User: The target is a Bola-like protein from Saccharomycetales: MWKIAIRRYTTLGLDPAEKHIYDKLQKALDPKSLFVKDVSGGCGSMYAINIESKAFNGINVVKQHRLVNSILKDEISKWHGLQLVTKPVKD

The starting nanobody, numbered sequentially along its chain, is: QVQLQESGGGLVQAGGSLRLSCAASGSISYILRTDWDRQAPGKQRELVATISISGRTDYADSVKGRFTISRDNAKNTVYLQMNSLKPEDTAVYYCNAKILPDDGRLRRYWGQGTQVTVSS

A model of the two together, with the target as the first chain:
Amino acid sequence: MWKIAIRRYTTLGLDPAEKHIYDKLQKALDPKSLFVKDVSGGCGSMYAINIESKAFNGINVVKQHRLVNSILKDEISKWHGLQLVTKPVKD
Amino acid sequence: QVQLQESGGGLVQAGGSLRLSCAASGSISYILRTDWDRQAPGKQRELVATISISGRTDYADSVKGRFTISRDNAKNTVYLQMNSLKPEDTAVYYCNAKILPDDGRLRRYWGQGTQVTVSS
């Protein structure tokens, strides 16, 4: 019997599906702030995502959303809804 | 048709410098990440440097402080400035990038490679 390595949760309060989405966006967009929540009561069918990243600077909100949607295309295709807020980083 | 084309390789003496270019052409909405990889004869391909859409860079330990990755968004071109070159830097250098075309899916694209040879 082999030991399963205990998964370390580096972001407290995220379930595995939320963590998968969080990690994917973190890697792709290096956000200044990132919030991911299953808002379907644990069913995994509707998510709220707030993300602030320099990747959004200089492009309009439609293009910002298209970028996130393209990164999460496979995940979003399985969801019934997405509440998405994107914000450029001011400085 | 999105394409990547490397240029700037060649023969250089140890201690010298080269600048590689990776130009992306076609109808492109975003370039999410561009990597430079290299492969020496008989060795596994290794990641050399990366630059993300947000501007974050990272480097292999073997090239830190000698190589610099940069980007010109107006030209859709990523550069690898290679300074203080050593014979062990001899390899074929490949660019690859994760690109969203104007019309299409997010995919990874590969260049054909450019030879860098560093003589002692």

Expert: All the structures and binding outcomes here are computer predictions rather than measurements.

User: What does S54F do in the binder's CDR2?

Expert: It is predicted to be highly damaging. Binder Ser54 hydrogen-bonds to target Asp30, whereas the mutant cannot be placed reliably on the target. Phenylalanine removes the hydroxyl and adds a ring that may be too bulky here. The starting design remains the baseline.

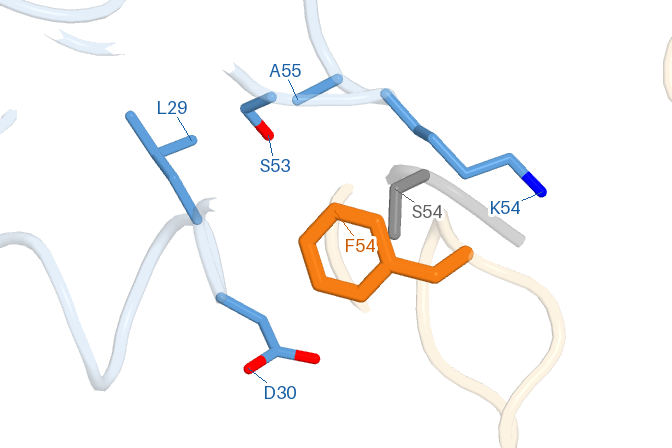
S54F is shown with the old side chain gray, the new one orange, and target residues including Asp30 and Lys54 blue. These views use one predicted model apiece and draw its polar contacts as dashes; a bond that most other predictions lack is treated as absent in the text.

User: What about Y30F in CDR1?

Expert: This mutant is expected to be a stronger binder and becomes the baseline. Binder Tyr30 rests against target Lys63 and Leu67 and hydrogen-bonds to the Lys63 backbone. Phe30 gives up that bond, keeps both packing partners and adds target Ile59, suggesting that this patch suits a purely nonpolar ring.

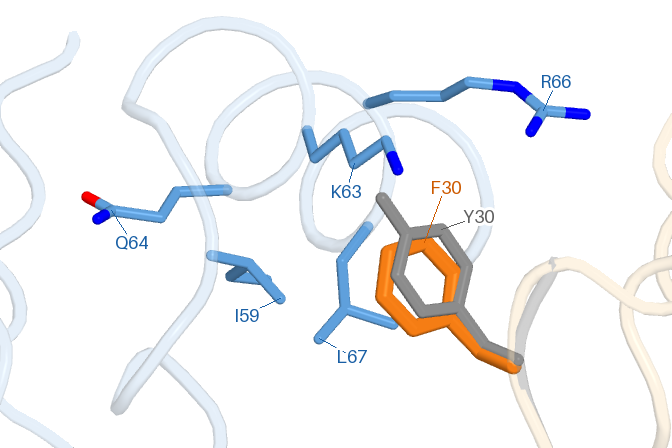
Y30F is shown with target Ile59, Lys63, Arg66 and Leu67.

User: And F30L at the same position?

Expert: The modelled interaction gets much weaker. Binder Phe30 lies against target Ile59, Lys63 and Leu67, but leucine yields no dependable binding arrangement. Hydrophobicity alone seems insufficient, and the ring's broad, flat shape probably matters. Phenylalanine stays.

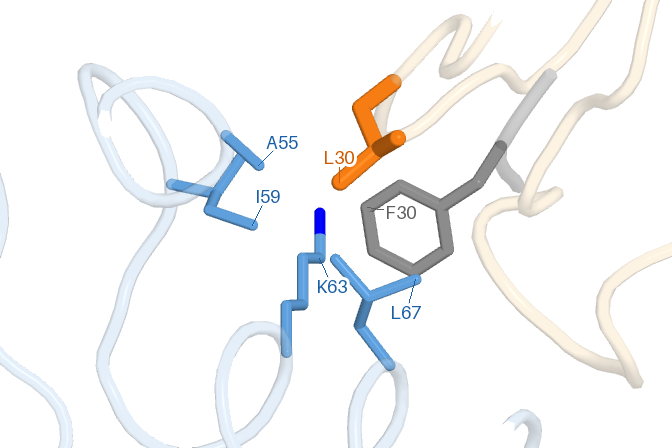
F30L appears beside target Ile59, Lys63 and Leu67.

User: How does R56Y/L100G/P101I fare?

Expert: It is predicted to be severely deleterious and is dropped. In the baseline, binder Arg56 forms a salt bridge with target Asp30, binder Leu100 touches target Arg66 and Ser70, and the backbone of binder Pro101 hydrogen-bonds to that arginine. The mutant has no reliable placement. Adding glycine and removing proline may loosen CDR3, though no swap can be blamed individually.

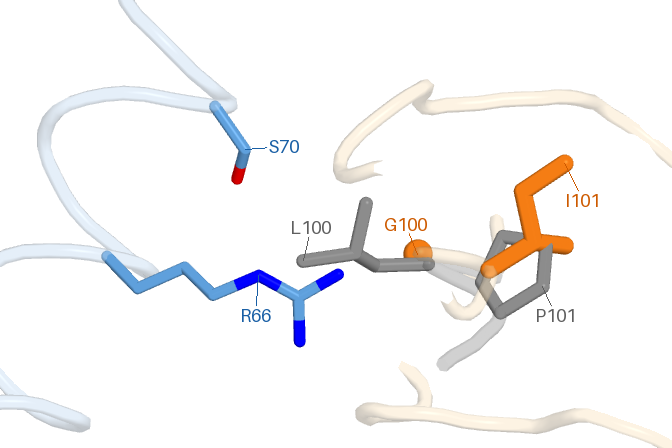
L100G/P101I is overlaid on the earlier design's pose, near target Arg66 and Ser70.

User: What happens with L106H in CDR3?

Expert: The swap is predicted to be harmful, so leucine stays. Binder Leu106 only grazes target Ser70 and Ile71, and histidine grazes just Ser70. Elsewhere, binder Leu32 loses target Leu67 and Ile71, and binder Leu100 loses target Arg66. Leu106 may therefore help position other binder side chains.

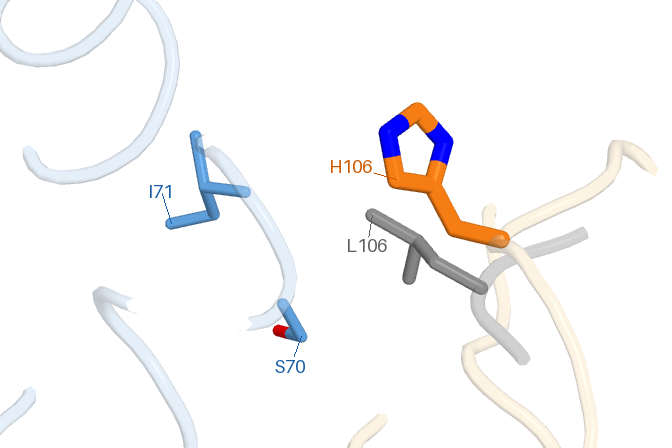
L106H is drawn with target Ser70 and Ile71.

User: And I53S in CDR2?

Expert: A much weaker binder is expected, and the baseline holds. Binder Ile53 nestles against target Ala55 and Leu67, while the mutant finds no convincing fit. A small polar serine probably cannot cover this nonpolar surface.

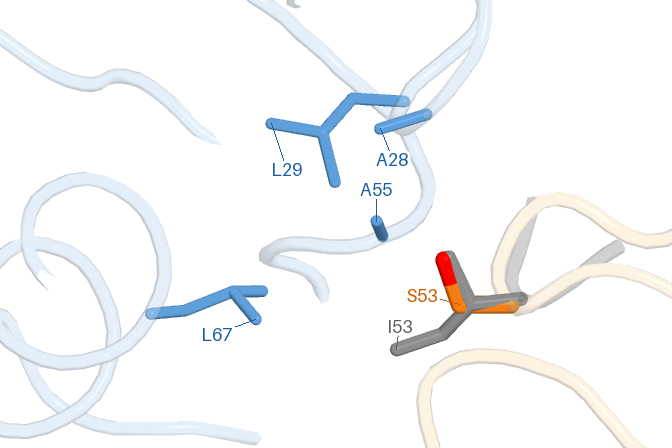
I53S is shown near target Ala28, Leu29, Ala55 and Leu67.

User: What does S54A/R56K/L100I do?

Expert: The modelled interaction gets much stronger, and all three swaps join the baseline. Binder Ala54, like the serine before it, only brushes the target around Asp30 and Ala55. Binder Lys56 still leans on target Asp30 but lacks arginine's salt bridge, and binder Ile100 keeps target Ser70 while releasing Arg66.

Meanwhile, binder Phe30 trades target Ile59 for Arg66, binder Arg105 gains a salt bridge to target Asp74, and binder Leu32 loses target Leu67. The interface may settle better overall, but these contacts do not clearly explain so large a gain or single out one swap.

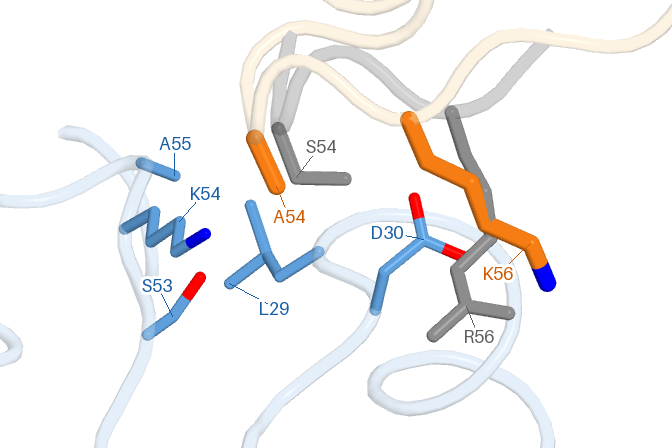
S54A/R56K appears with target residues including Asp30, Lys54 and Ala55.

User: What about F30D/L32M/A54L?

Expert: It is predicted to be very harmful and is set aside. Binder Phe30 contacts target Lys63, Arg66 and Leu67, binder Leu32 meets target Ile71, and binder Ala54 skims the surface. No trustworthy complex emerges for the mutant. A charge replacing the ring or extra bulk at binder position 54 could be responsible.

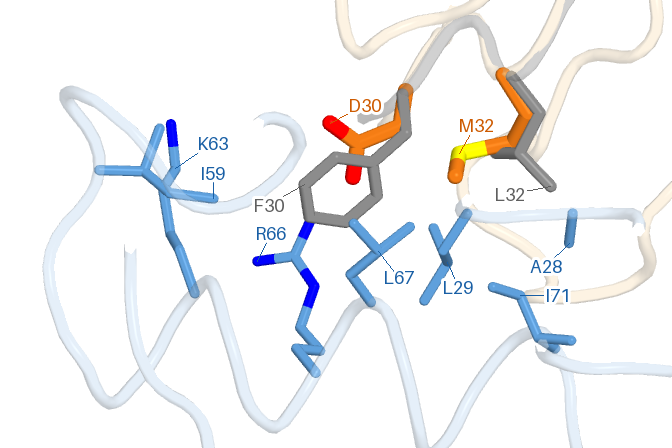
F30D/L32M is overlaid on the earlier design's pose, with target Lys63, Arg66, Leu67 and Ile71.

User: How about I53V/I100Y/R105K?

Expert: This is expected to be a far weaker binder, so the baseline stands. Binder Val53 retains target Ala55 and Leu67, and binder Tyr100 reaches target Arg66 as well as Ser70, but binder Lys105 loses the bridge to target Asp74.

The binder gains contacts through Ile28 and Ala54, yet its Phe30 loses target Lys63, its Leu32 loses target Ile71, and its Ser52 loses a hydrogen bond to target Asp30. Together, the swaps seem to disturb the wider fit.

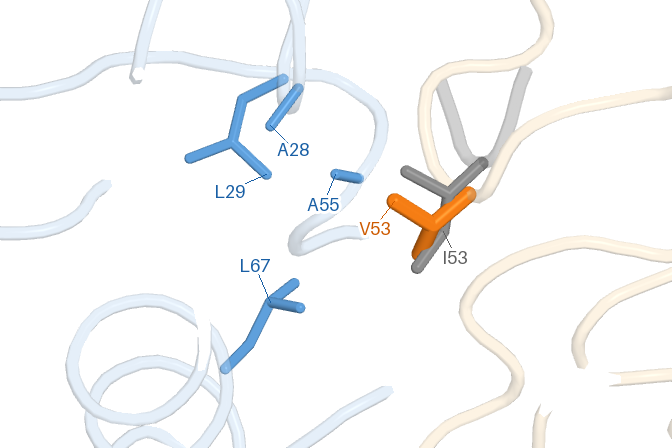
I53V is drawn beside target Ala28, Leu29, Ala55 and Leu67.

User: What does K98D do in CDR3?

Expert: It is predicted to be neutral and is not adopted. Neither side chain makes a lasting target contact, which probably explains why reversing the charge matters little. Binder Arg33 comes near the similarly charged target Lys27 without evident cost.

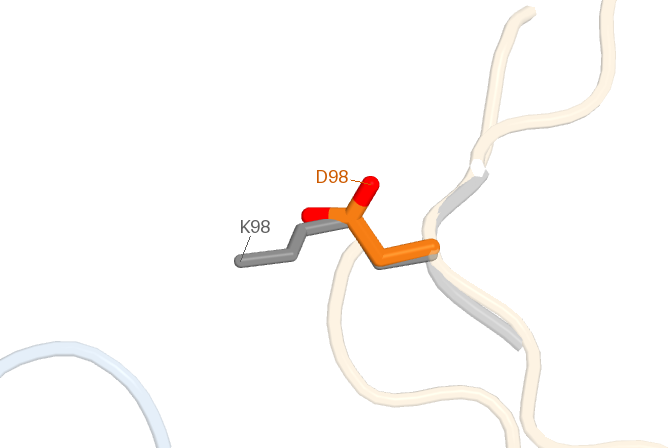
K98D is shown with no target residue close enough to draw.

User: And S29K/S52N/I100V?

Expert: The modelled interaction gets weaker, and none of these is kept. Binder Ser29 and Ser52 hydrogen-bond to target Arg66 and Asp30 respectively, while their replacements make only glancing contacts. Binder Val100 still meets target Ser70, and binder Leu32 regains target Leu67. The lost hydrogen bonds are a plausible cause.

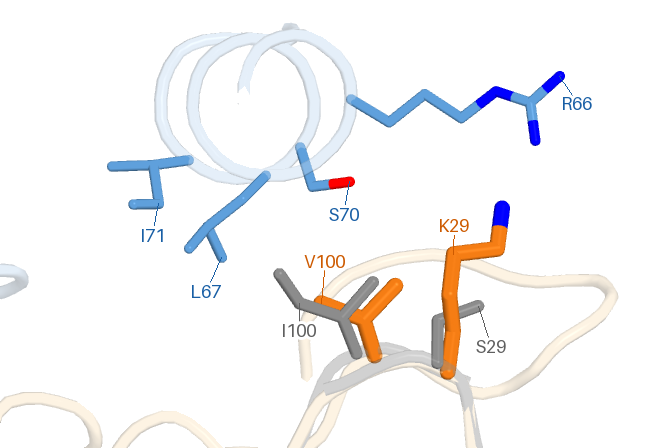
S29K/I100V appears with target Arg66, Leu67, Ser70 and Ile71.

User: What comes of S52T/D58E/R105N?

Expert: It is predicted to be tolerated, with no clear gain, so the baseline stays. Binder Thr52 keeps a hydroxyl and the hydrogen bond to target Asp30. Binder position 58 has no steady contact with either acid. Binder Asn105 gives up the bridge to target Asp74 but rests against target Lys73 without arginine's like charge, so those effects may cancel.

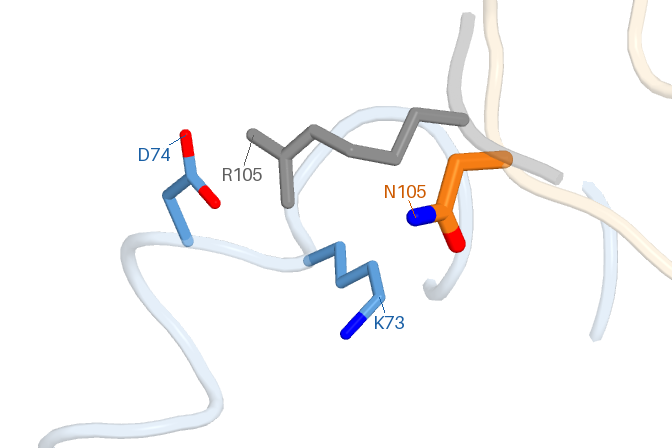
R105N is drawn with target Lys73 and Asp74.

User: What about F30K/A54G/K56R?

Expert: It is predicted to be strongly deleterious and is discarded. The binder shifts, and its Lys30 leaves the ring's patch to touch target Ala55 and hydrogen-bond to the target Asn57 backbone. Target Asp30 gains a hydrogen bond from the binder's Gly54 backbone and a salt bridge from its Arg56. However, binder Ser29, Leu32 and Ile53 lose target Arg66, Ile71 and Leu67 respectively. The new polar contacts apparently cannot replace that hold on the helix.

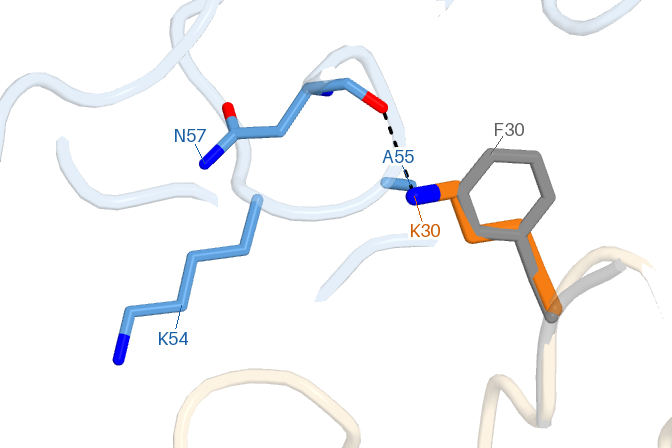
F30K is shown near target Lys54, Ala55 and Asn57, with the old binder laid onto the new pose.

User: And F30R/K56R/I100V?

Expert: A much weaker binder is expected, leaving the baseline unchanged. The nanobody docks differently, with its Arg30 lying against target Ala55 and hydrogen-bonding to the backbones of target Ala55 and Asn57. Binder Arg56 bridges to target Asp30, while binder Val100 leaves target Ser70 and merely brushes Leu67. This again suggests that a charged side chain cannot stand in for the ring.

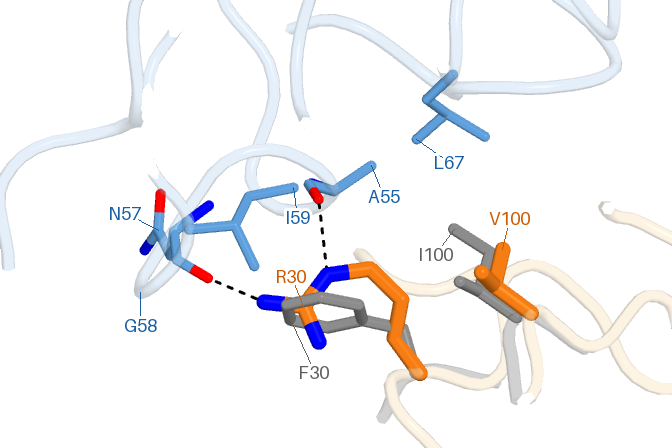
F30R/I100V is shown near target Ala55, Asn57 and Leu67, with the old binder laid onto the new pose.

User: What does R105N do by itself?

Expert: The swap is predicted to be harmless, though it is not carried forward. The binder again exchanges its salt bridge to target Asp74, and a likely repulsion from target Lys73, for packing against that lysine. The bridge thus appears dispensable.

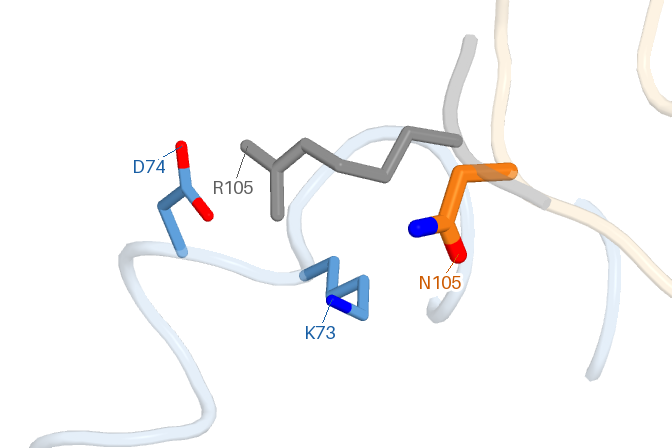
R105N appears beside target Lys73 and Asp74.

User: How does S29Y/K56H/R105E fare?

Expert: The modelled interaction gets far weaker, so the baseline holds. Binder Tyr29 lies against target Lys63 and Arg66 but lacks serine's hydrogen bond, and binder Phe30 trades target Arg66 for Ile59. Binder His56 stays on target Asp30, binder Leu32 regains target Leu67, and binder Glu105 forms a salt bridge with target Lys73. That new charge pair may be outweighed by the changes around target Arg66.

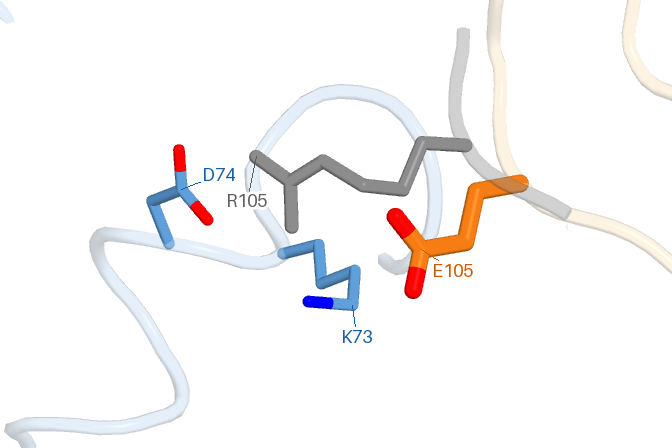
R105E is shown with target Lys73 and Asp74.

User: And R108N in CDR3?

Expert: It is predicted to be neutral, and arginine is retained. Neither residue engages the target consistently, so this position probably contributes little.

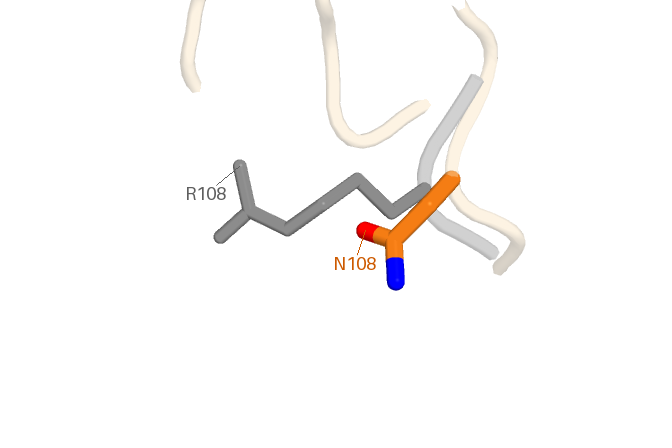
R108N is drawn with no target residue nearby.

User: What about L32I/I100L/R105I?

Expert: It is predicted to be damaging and is not kept. Binder Ile32 contacts target Ala28 instead of Ile71, binder Leu100 keeps target Ser70, and binder Ile105 loses the bridge to target Asp74 and only skims Lys73. Binder Arg33 gains a hydrogen bond to the target Lys27 backbone. Losing target Ile71 may matter, though the swaps cannot be separated.

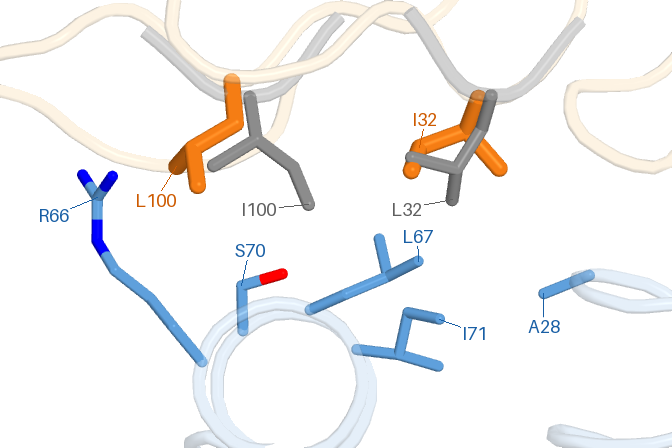
L32I/I100L appears with target residues including Ala28, Ser70 and Ile71.

User: Which design comes out best overall?

Expert: The Y30F/S54A/R56K/L100I mutant, which is expected to be a much stronger binder than the starting nanobody: QVQLQESGGGLVQAGGSLRLSCAASGSISFILRTDWDRQAPGKQRELVATISIAGKTDYADSVKGRFTISRDNAKNTVYLQMNSLKPEDTAVYYCNAKIIPDDGRLRRYWGQGTQVTVSS

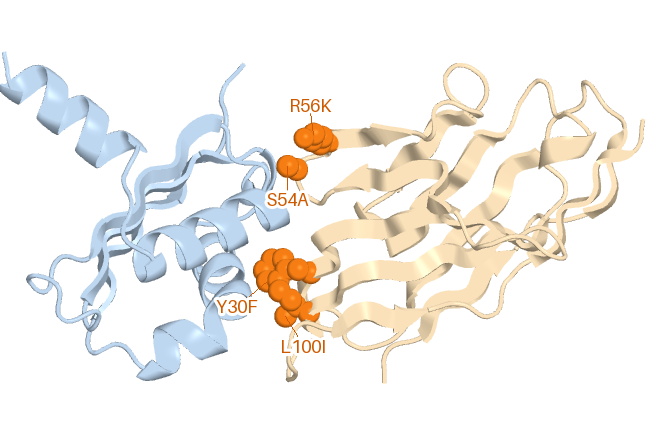
The final complex has the target in pale blue, the binder in pale orange, and side chains that differ from the start as orange spheres.

User: What does this target want from a binder?

Expert: The predictions favor nonpolar packing along the target's helical surface. Binder Phe30 covers target Lys63, Arg66 and Leu67, binder Leu32 meets target Ile71, and binder Ile53 spans target Ala55 and Leu67. Small hydroxyl residues supply hydrogen bonds, from binder Ser29 to target Arg66 and from serine or threonine at binder position 52 to target Asp30.

The binder's Ala54, Lys56 and Ile100 are favored as a set, and its Leu106 seems to give indirect support, while its positions 58, 98, 105 and 108 accept at least some changes. On the binder, the predictions argue against leucine at 30, serine at 53, phenylalanine at 54 and histidine at 106. Combined swaps also caution against a charge at 30 and against gaining salt bridges at the expense of the helix contacts.